Engineer: The target is LSU ribosomal protein L38E from Ignicoccus: MQSFEELDKRVLSQPNKNVVRCKVTKGAEKSKVKVITSRRMYVIIIPTEKLDEVLNAIKEKTGCENVEIYE

The starting minibinder is: SNSFAALYGALDPDTVRQIADQLKKKDPKLYKIFVKFVEGLKTGDKDLLKEAAKEAAGVPKIMKAIEKLLESGDIQDLYDVMDAFDDVADQ

Modelled complex:
């Protein structure tokens, strides 16, 4: 899994997505987003300036409330 | 709980490669431990997994995560091991 677009297409837009938790490591320029489902862990690296947009999209599509943010 | 070889199928190959590449540059000793851990999963070799945990004694977060996985065989504990390796690779 290399990008949010790939994550969205292959995971977030699928009807049977059981997202258990999300973990974020926020960096100055790049942030790492981990999406853990009942079946797999996905890791993407995104520009930090897009972090809020990406997290909002994940929340809207999955309803994931267990988001842990680390800096 | 699934067999350890079945758990290997739950790993995203790009995630494994990302962690391996980061560790190889940052901490070659921990890189070798990670490779051993992944090989143990891939082959279903519980002794390799135990050896990886023992070698990770200097990094308790990783050692404890592997030991918990060995005890449970649970997929969420596998993700905790991957997360622990990734966290250390980021530092």
């Amino acid at each position: 899994m290399q990008s949010f677009e790939e994550l969205d297409k292959r995971v977030l837009s699928q009807p049977n997505k059981n997202v258990v938790r999300c973990k974020v490591t926020k960096g100055a320029e790049k942030s790492k987003v981990k999406v853990i489902t009942s079946r797999r862990m996905y890791v993407i690296i995104i520009p930090t300036e897009k972090l809020d947009e990406v997290l909002n999209a994940i929340k809207e599509k999955t309803g994931c409330e267990n988001v842990e943010i680390y800096e | 709980s699934n067999s350890f070889a079945a758990l290997y199928g739950a790993l995203d190959p790009d995630t494994v490669r990302q962690i391996a590449d980061q560790l190889k540059k940052k901490d070659p000793k921990l890189y070798k431990i990670f490779v051993k851990f992944v090989e143990g999963l891939k082959t279903g070799d519980k002794d390799l997994l135990k050896e990886a945990a023992k070698e990770a004694a200097g990094v308790p977060k990783i050692m404890k995560a592997i030991e918990k996985l060995l005890e449970s065989g649970d997929i969420q504990d596998l993700y905790d091991v991957m997360d622990a390796f990734d966290d250390v690779a980021d530092q």

Analyst: All structures and binding outcomes here are predictions, with no measurements behind them.

Engineer: Does the Asp14→Gln + Asp80→Ser variant weaken or strengthen the binder's association with the target?

Analyst: It is predicted to do neither, so the starting design remains the template. Gln14 removes a negative charge near target Glu6 but stops packing against target Met1, while Ser80 gives up a salt bridge to target Arg21. These effects may cancel.

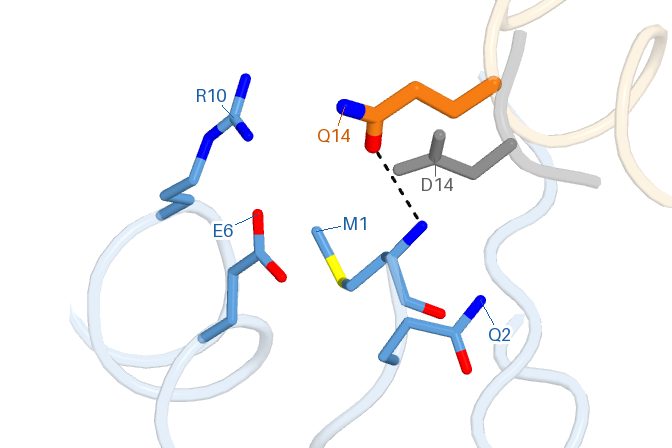
Asp14→Gln near target Met1, Glu6 and Arg10, with the old side chain gray, the new orange and target residues blue. Only one of the repeated predictions is pictured each time, with dashes for its possible hydrogen bonds; some don't hold up in repeat predictions, and the text doesn't count them.

Engineer: Were the binder to carry Leu11→Met + Ile75→Arg, how would it fare?

Analyst: Likely better, and this becomes the template. Loop residue 11 still grazes target Arg40, and residue 75 in helix 6 still rests against target Arg39. The gain may be indirect: binder Asp14 now pairs with target Arg10, and binder Thr15 hydrogen-bonds to the target's Met41 backbone.

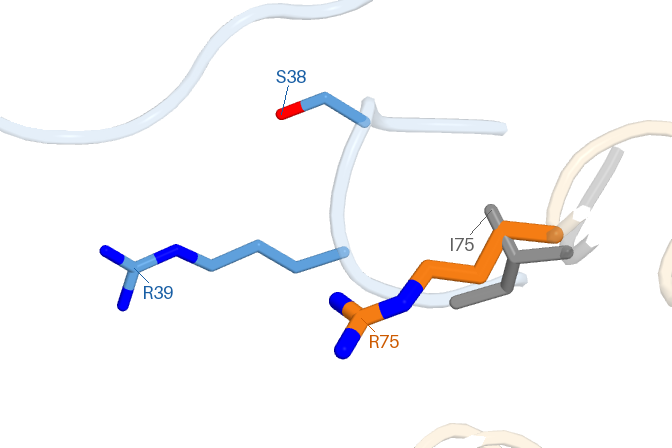
Ile75→Arg beside target Ser38 and Arg39.

Engineer: Where does Met82→Ile + Asp86→Asn stand relative to the template?

Analyst: Far behind in the predictions, with no reliable placement on the target. In the template, Met82 contacts target Met41, and Asp86 forms salt bridges with target Lys32 and Lys34. Losing that charge or putting a branched side chain in the helix could be responsible.

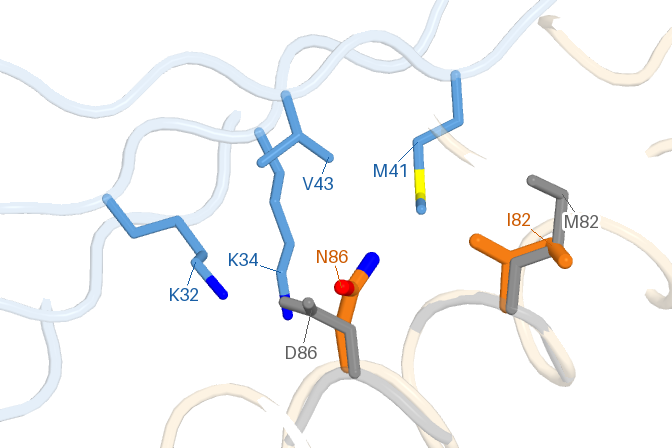
Met82→Ile + Asp86→Asn overlaid on the earlier pose, near target Lys32, Lys34 and Met41.

Engineer: Briefly: Ala10→Val + Asp86→Pro and binding?

Analyst: Predicted binding is severely impaired, and the arrangement is uncertain. Binder Ala10 only skims target Arg39 and Arg40. Proline seems the likelier cause, since it removes the acid facing the target lysines and tends to break helices, but neither mutation is isolated.

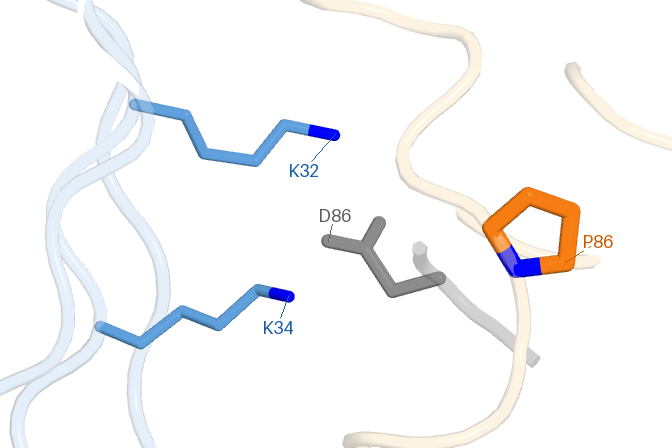
Asp86→Pro overlaid on the earlier pose, near target Lys32 and Lys34.

Engineer: Does Tyr79→Phe + Asp80→Tyr weaken or strengthen the association?

Analyst: It strengthens the predicted association, and both mutations carry forward. Phe79 loses tyrosine's hydrogen bonds to the target backbone but stays nestled against target Ile36, Arg39, Arg40 and Met41. Tyr80 finds no lasting contact, and binder Asp83 takes over the salt bridge to target Arg21. Shedding a partly buried hydroxyl may help, though either mutation could account for the gain.

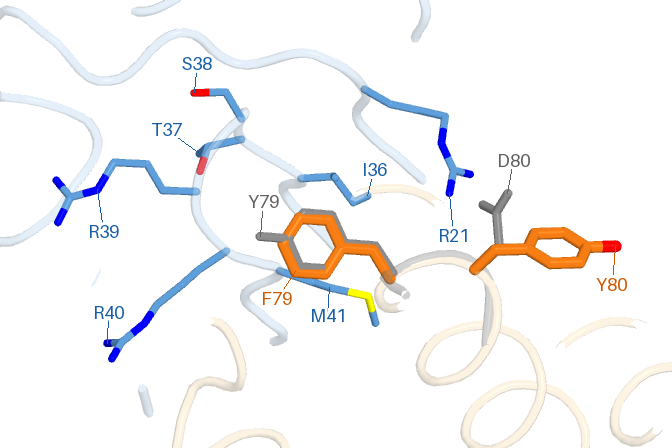
Tyr79→Phe + Asp80→Tyr with target Arg21 and Ile36 through Met41.

Engineer: How would the binder fare with Phe79→Trp?

Analyst: Likely far worse. Tryptophan touches the same target residues, but binder Asp12 loses its salt bridge to target Arg40 and its packing against target Tyr42. The larger ring may disturb the neighboring fit.

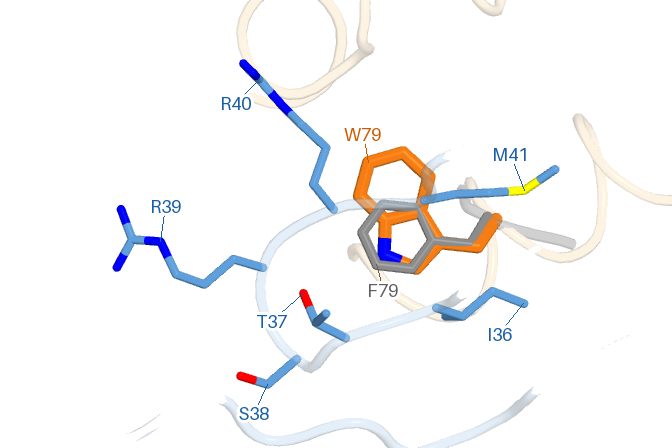
Phe79→Trp against target Ile36 through Met41.

Engineer: Where does Asp86→Glu + Asp87→Glu stand?

Analyst: Behind the template, as modelled. Glu86 keeps the salt bridges to target Lys32 and Lys34, whereas Glu87 holds target Lys23 but loses Lys34. Charge is unchanged, so side-chain length appears to matter here.

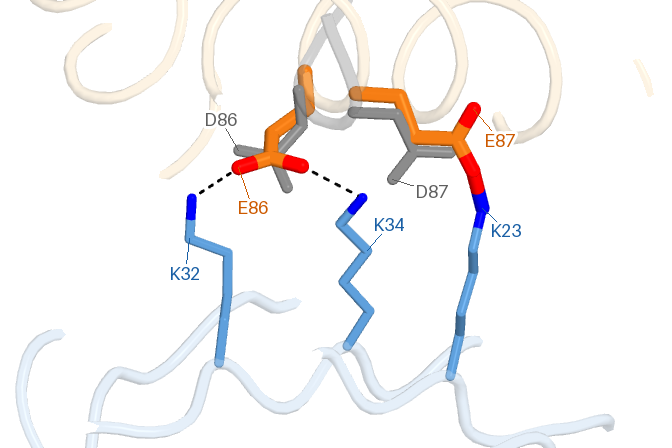
Asp86→Glu + Asp87→Glu facing target Lys23, Lys32 and Lys34.

Engineer: Briefly: Asp14→Glu + Phe79→Tyr and binding?

Analyst: The pair impairs predicted binding. Glu14 trades its contacts with target Met1 for a hydrogen bond to target Gln2 and a salt bridge to target Arg10. Tyr79 regains hydrogen bonds to the target's Arg39 and Arg40 backbone. These polar contacts may not repay the cost of displacing water.

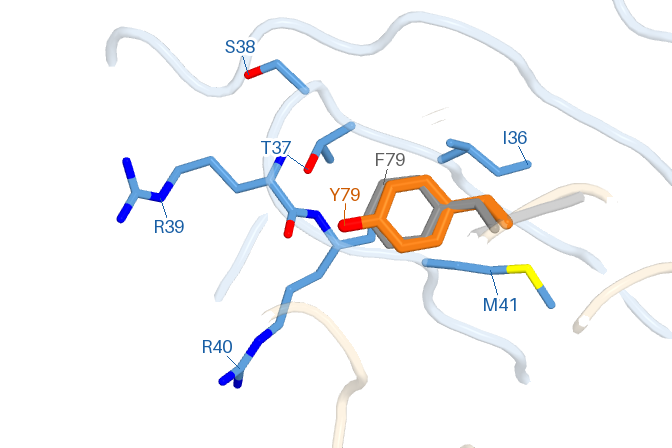
Phe79→Tyr against target Ile36 through Met41.

Engineer: Does Phe79→Met weaken or strengthen the association?

Analyst: It greatly weakens the computed association. Met79 keeps the other contacts but loses target Arg39, and binder Asp12 again lets go of target Arg40 and Tyr42. A flexible chain seems a poor substitute for the flat ring.

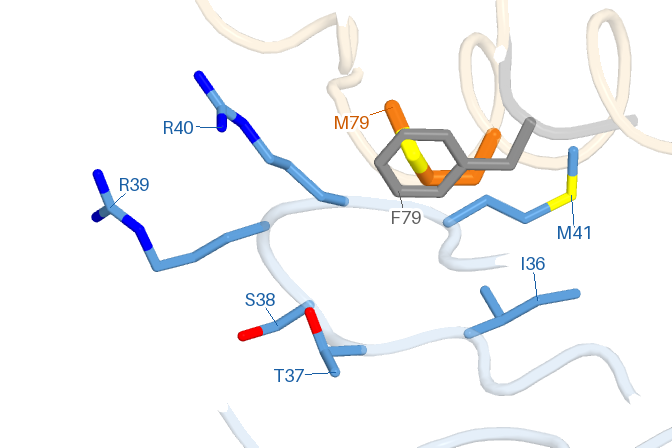
Phe79→Met against target Ile36 through Met41.

Engineer: Were the binder to carry Phe79→Tyr + Asp87→Ala, how would it fare?

Analyst: Likely far worse, with no dependable pose. Alanine cannot form Asp87's salt bridges to target Lys23 and Lys34. Since other designs dock with Tyr79, the missing acid is the stronger suspect.

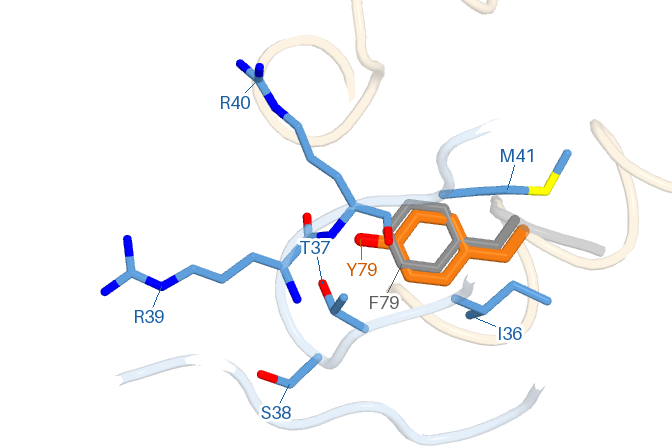
Phe79→Tyr beside target Ile36 through Met41.

Engineer: Where does Asp12→Glu stand?

Analyst: Ahead in the predictions, making it the new template. This loop residue keeps its contact with target Tyr42 and now lies against target Arg40 instead of forming a salt bridge. Binder Asp14 also no longer sits close to target Glu6. The extra methylene may allow a better fit along the target's strand.

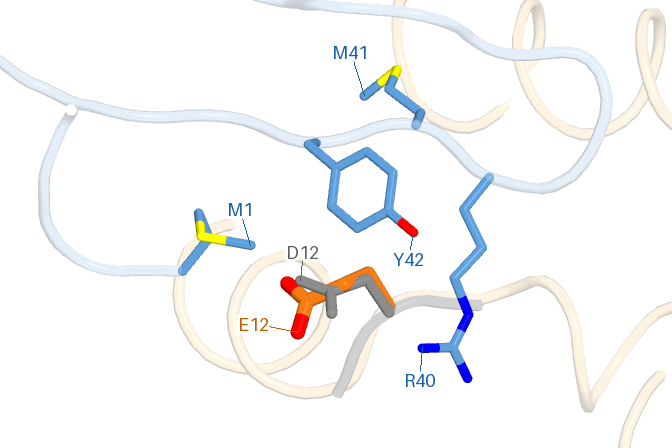
Asp12→Glu near target Met1, Arg40 and Tyr42.

Engineer: Briefly: Gly9→Pro + Gln18→Met and binding?

Analyst: Predicted binding improves, and both join the template. Pro9 keeps the backbone hydrogen bond to target Arg40 and may stiffen this part of helix 1. In helix 2, Met18 packs against target Lys32, Val43 and Ile45, which glutamine only brushes. Either could contribute.

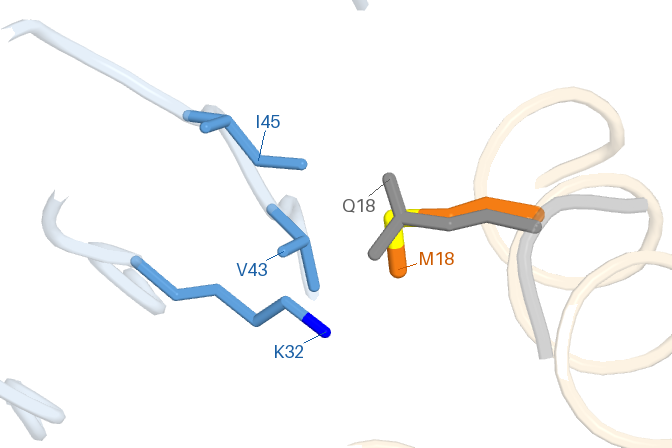
Gln18→Met with target Lys32, Val43 and Ile45.

Engineer: Does Asp86→Tyr + Asp87→Met weaken or strengthen the association?

Analyst: It is expected to weaken it sharply, and no convincing complex emerges. Both acids facing target Lys23, Lys32 and Lys34 become bulky neutral residues, which probably leaves that positive patch poorly matched.

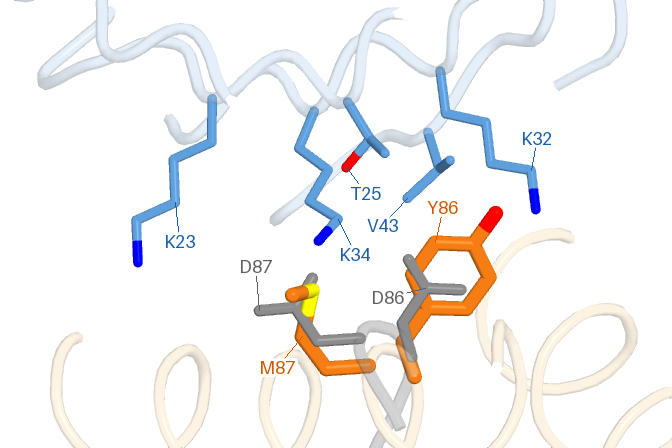
Asp86→Tyr + Asp87→Met near target Lys23, Lys32 and Lys34.

Engineer: How would the binder fare with Tyr80→Phe + Asp83→Val?

Analyst: Likely worse. In the current template Tyr80 leans on target Arg21, but Phe80 has no stable partner, and Val83 loses the salt bridges to target Lys23 and Lys34. The binder shifts, breaking its Pro9 hydrogen bond to target Arg40. Asp83 may therefore help hold the orientation.

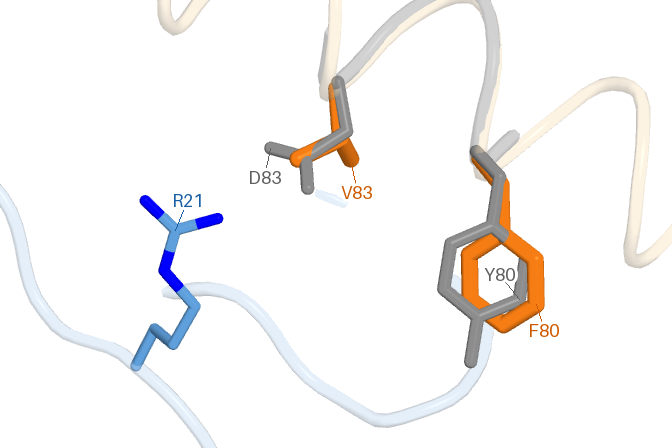
Tyr80→Phe + Asp83→Val near target Arg21, with the old binder overlaid on the new pose.

Engineer: Where does Ala10→Ser + Tyr80→Asp stand?

Analyst: Level in the predictions, so the template stays. Ser10 turns a glancing contact into a hydrogen bond with the target's Arg39 backbone, and Asp80 swaps packing for a salt bridge at target Arg21. Binder Gln76 loses contact with target Val20, perhaps offsetting any gain.

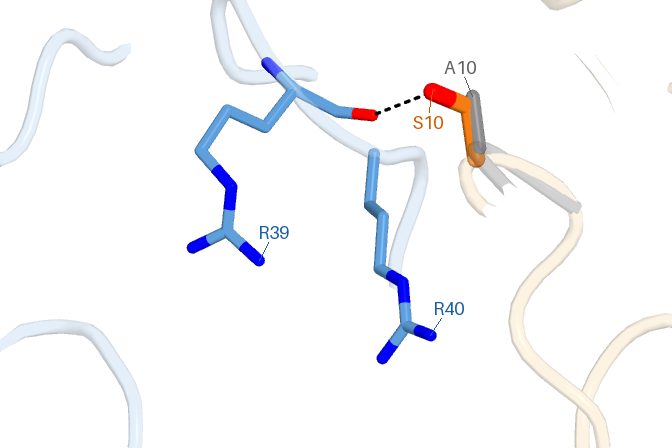
Ala10→Ser beside target Arg39 and Arg40.

Engineer: Briefly: Met18→Gln + Tyr80→Asp and binding?

Analyst: No clear effect is predicted, and the template is unchanged. Gln18 gives up close packing with target Lys32, Val43 and Ile45, while Asp80 again pairs with target Arg21. Either that salt bridge compensates, or Met18 matters less than its contacts suggest.

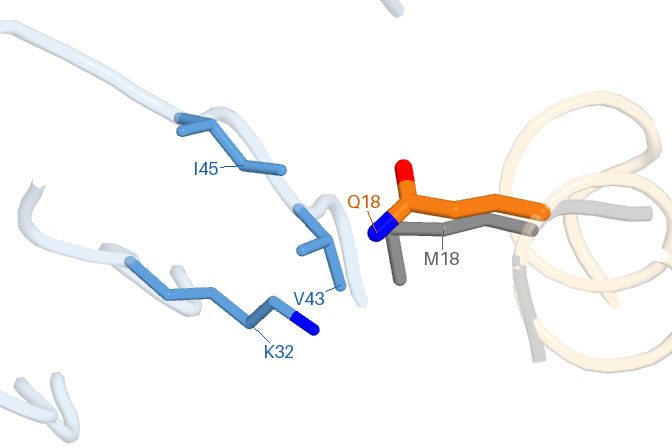
Met18→Gln with target Lys32, Val43 and Ile45.

Engineer: Which design is best overall?

Analyst: The one carrying Gly9→Pro + Leu11→Met + Asp12→Glu + Gln18→Met + Ile75→Arg + Tyr79→Phe + Asp80→Tyr. It is predicted to bind far better than the start, with a confidently modelled interface: SNSFAALYPAMEPDTVRMIADQLKKKDPKLYKIFVKFVEGLKTGDKDLLKEAAKEAAGVPKIMKAIEKLLESGDRQDLFYVMDAFDDVADQ

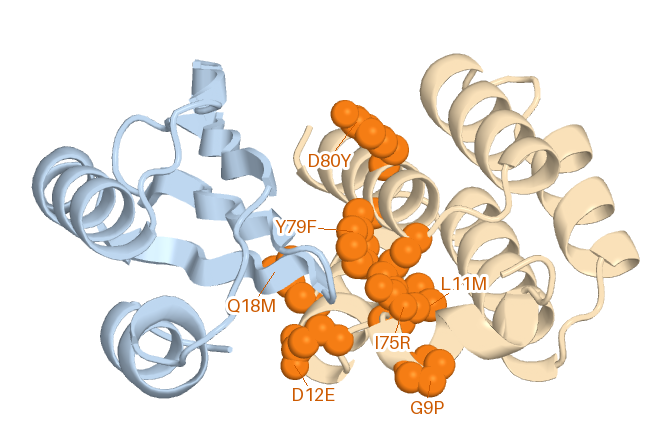
The final complex, with the target pale blue, the binder pale orange and side chains that differ from the start as orange spheres.

Engineer: What does this target want from a binder?

Analyst: The predictions favor an acidic face on binder helix 6, with Asp83, Asp86, Asp87 and Asp90 meeting the patch formed by target Lys23, Lys32 and Lys34. They also favor phenylalanine at binder position 79, against target Ile36 and Arg39 through Met41, and glutamate at binder position 12, against target Arg40 and Tyr42.

The binder's Pro9, Met11, Met18 and Arg75 come from favorable pairs, so their individual worth is unresolved, and its position 80 appears to accept tyrosine or aspartate. The predictions argue against tryptophan or methionine at 79, lengthening the acids at 86 and 87 together, and variants that remove the charge at 83, 86 or 87.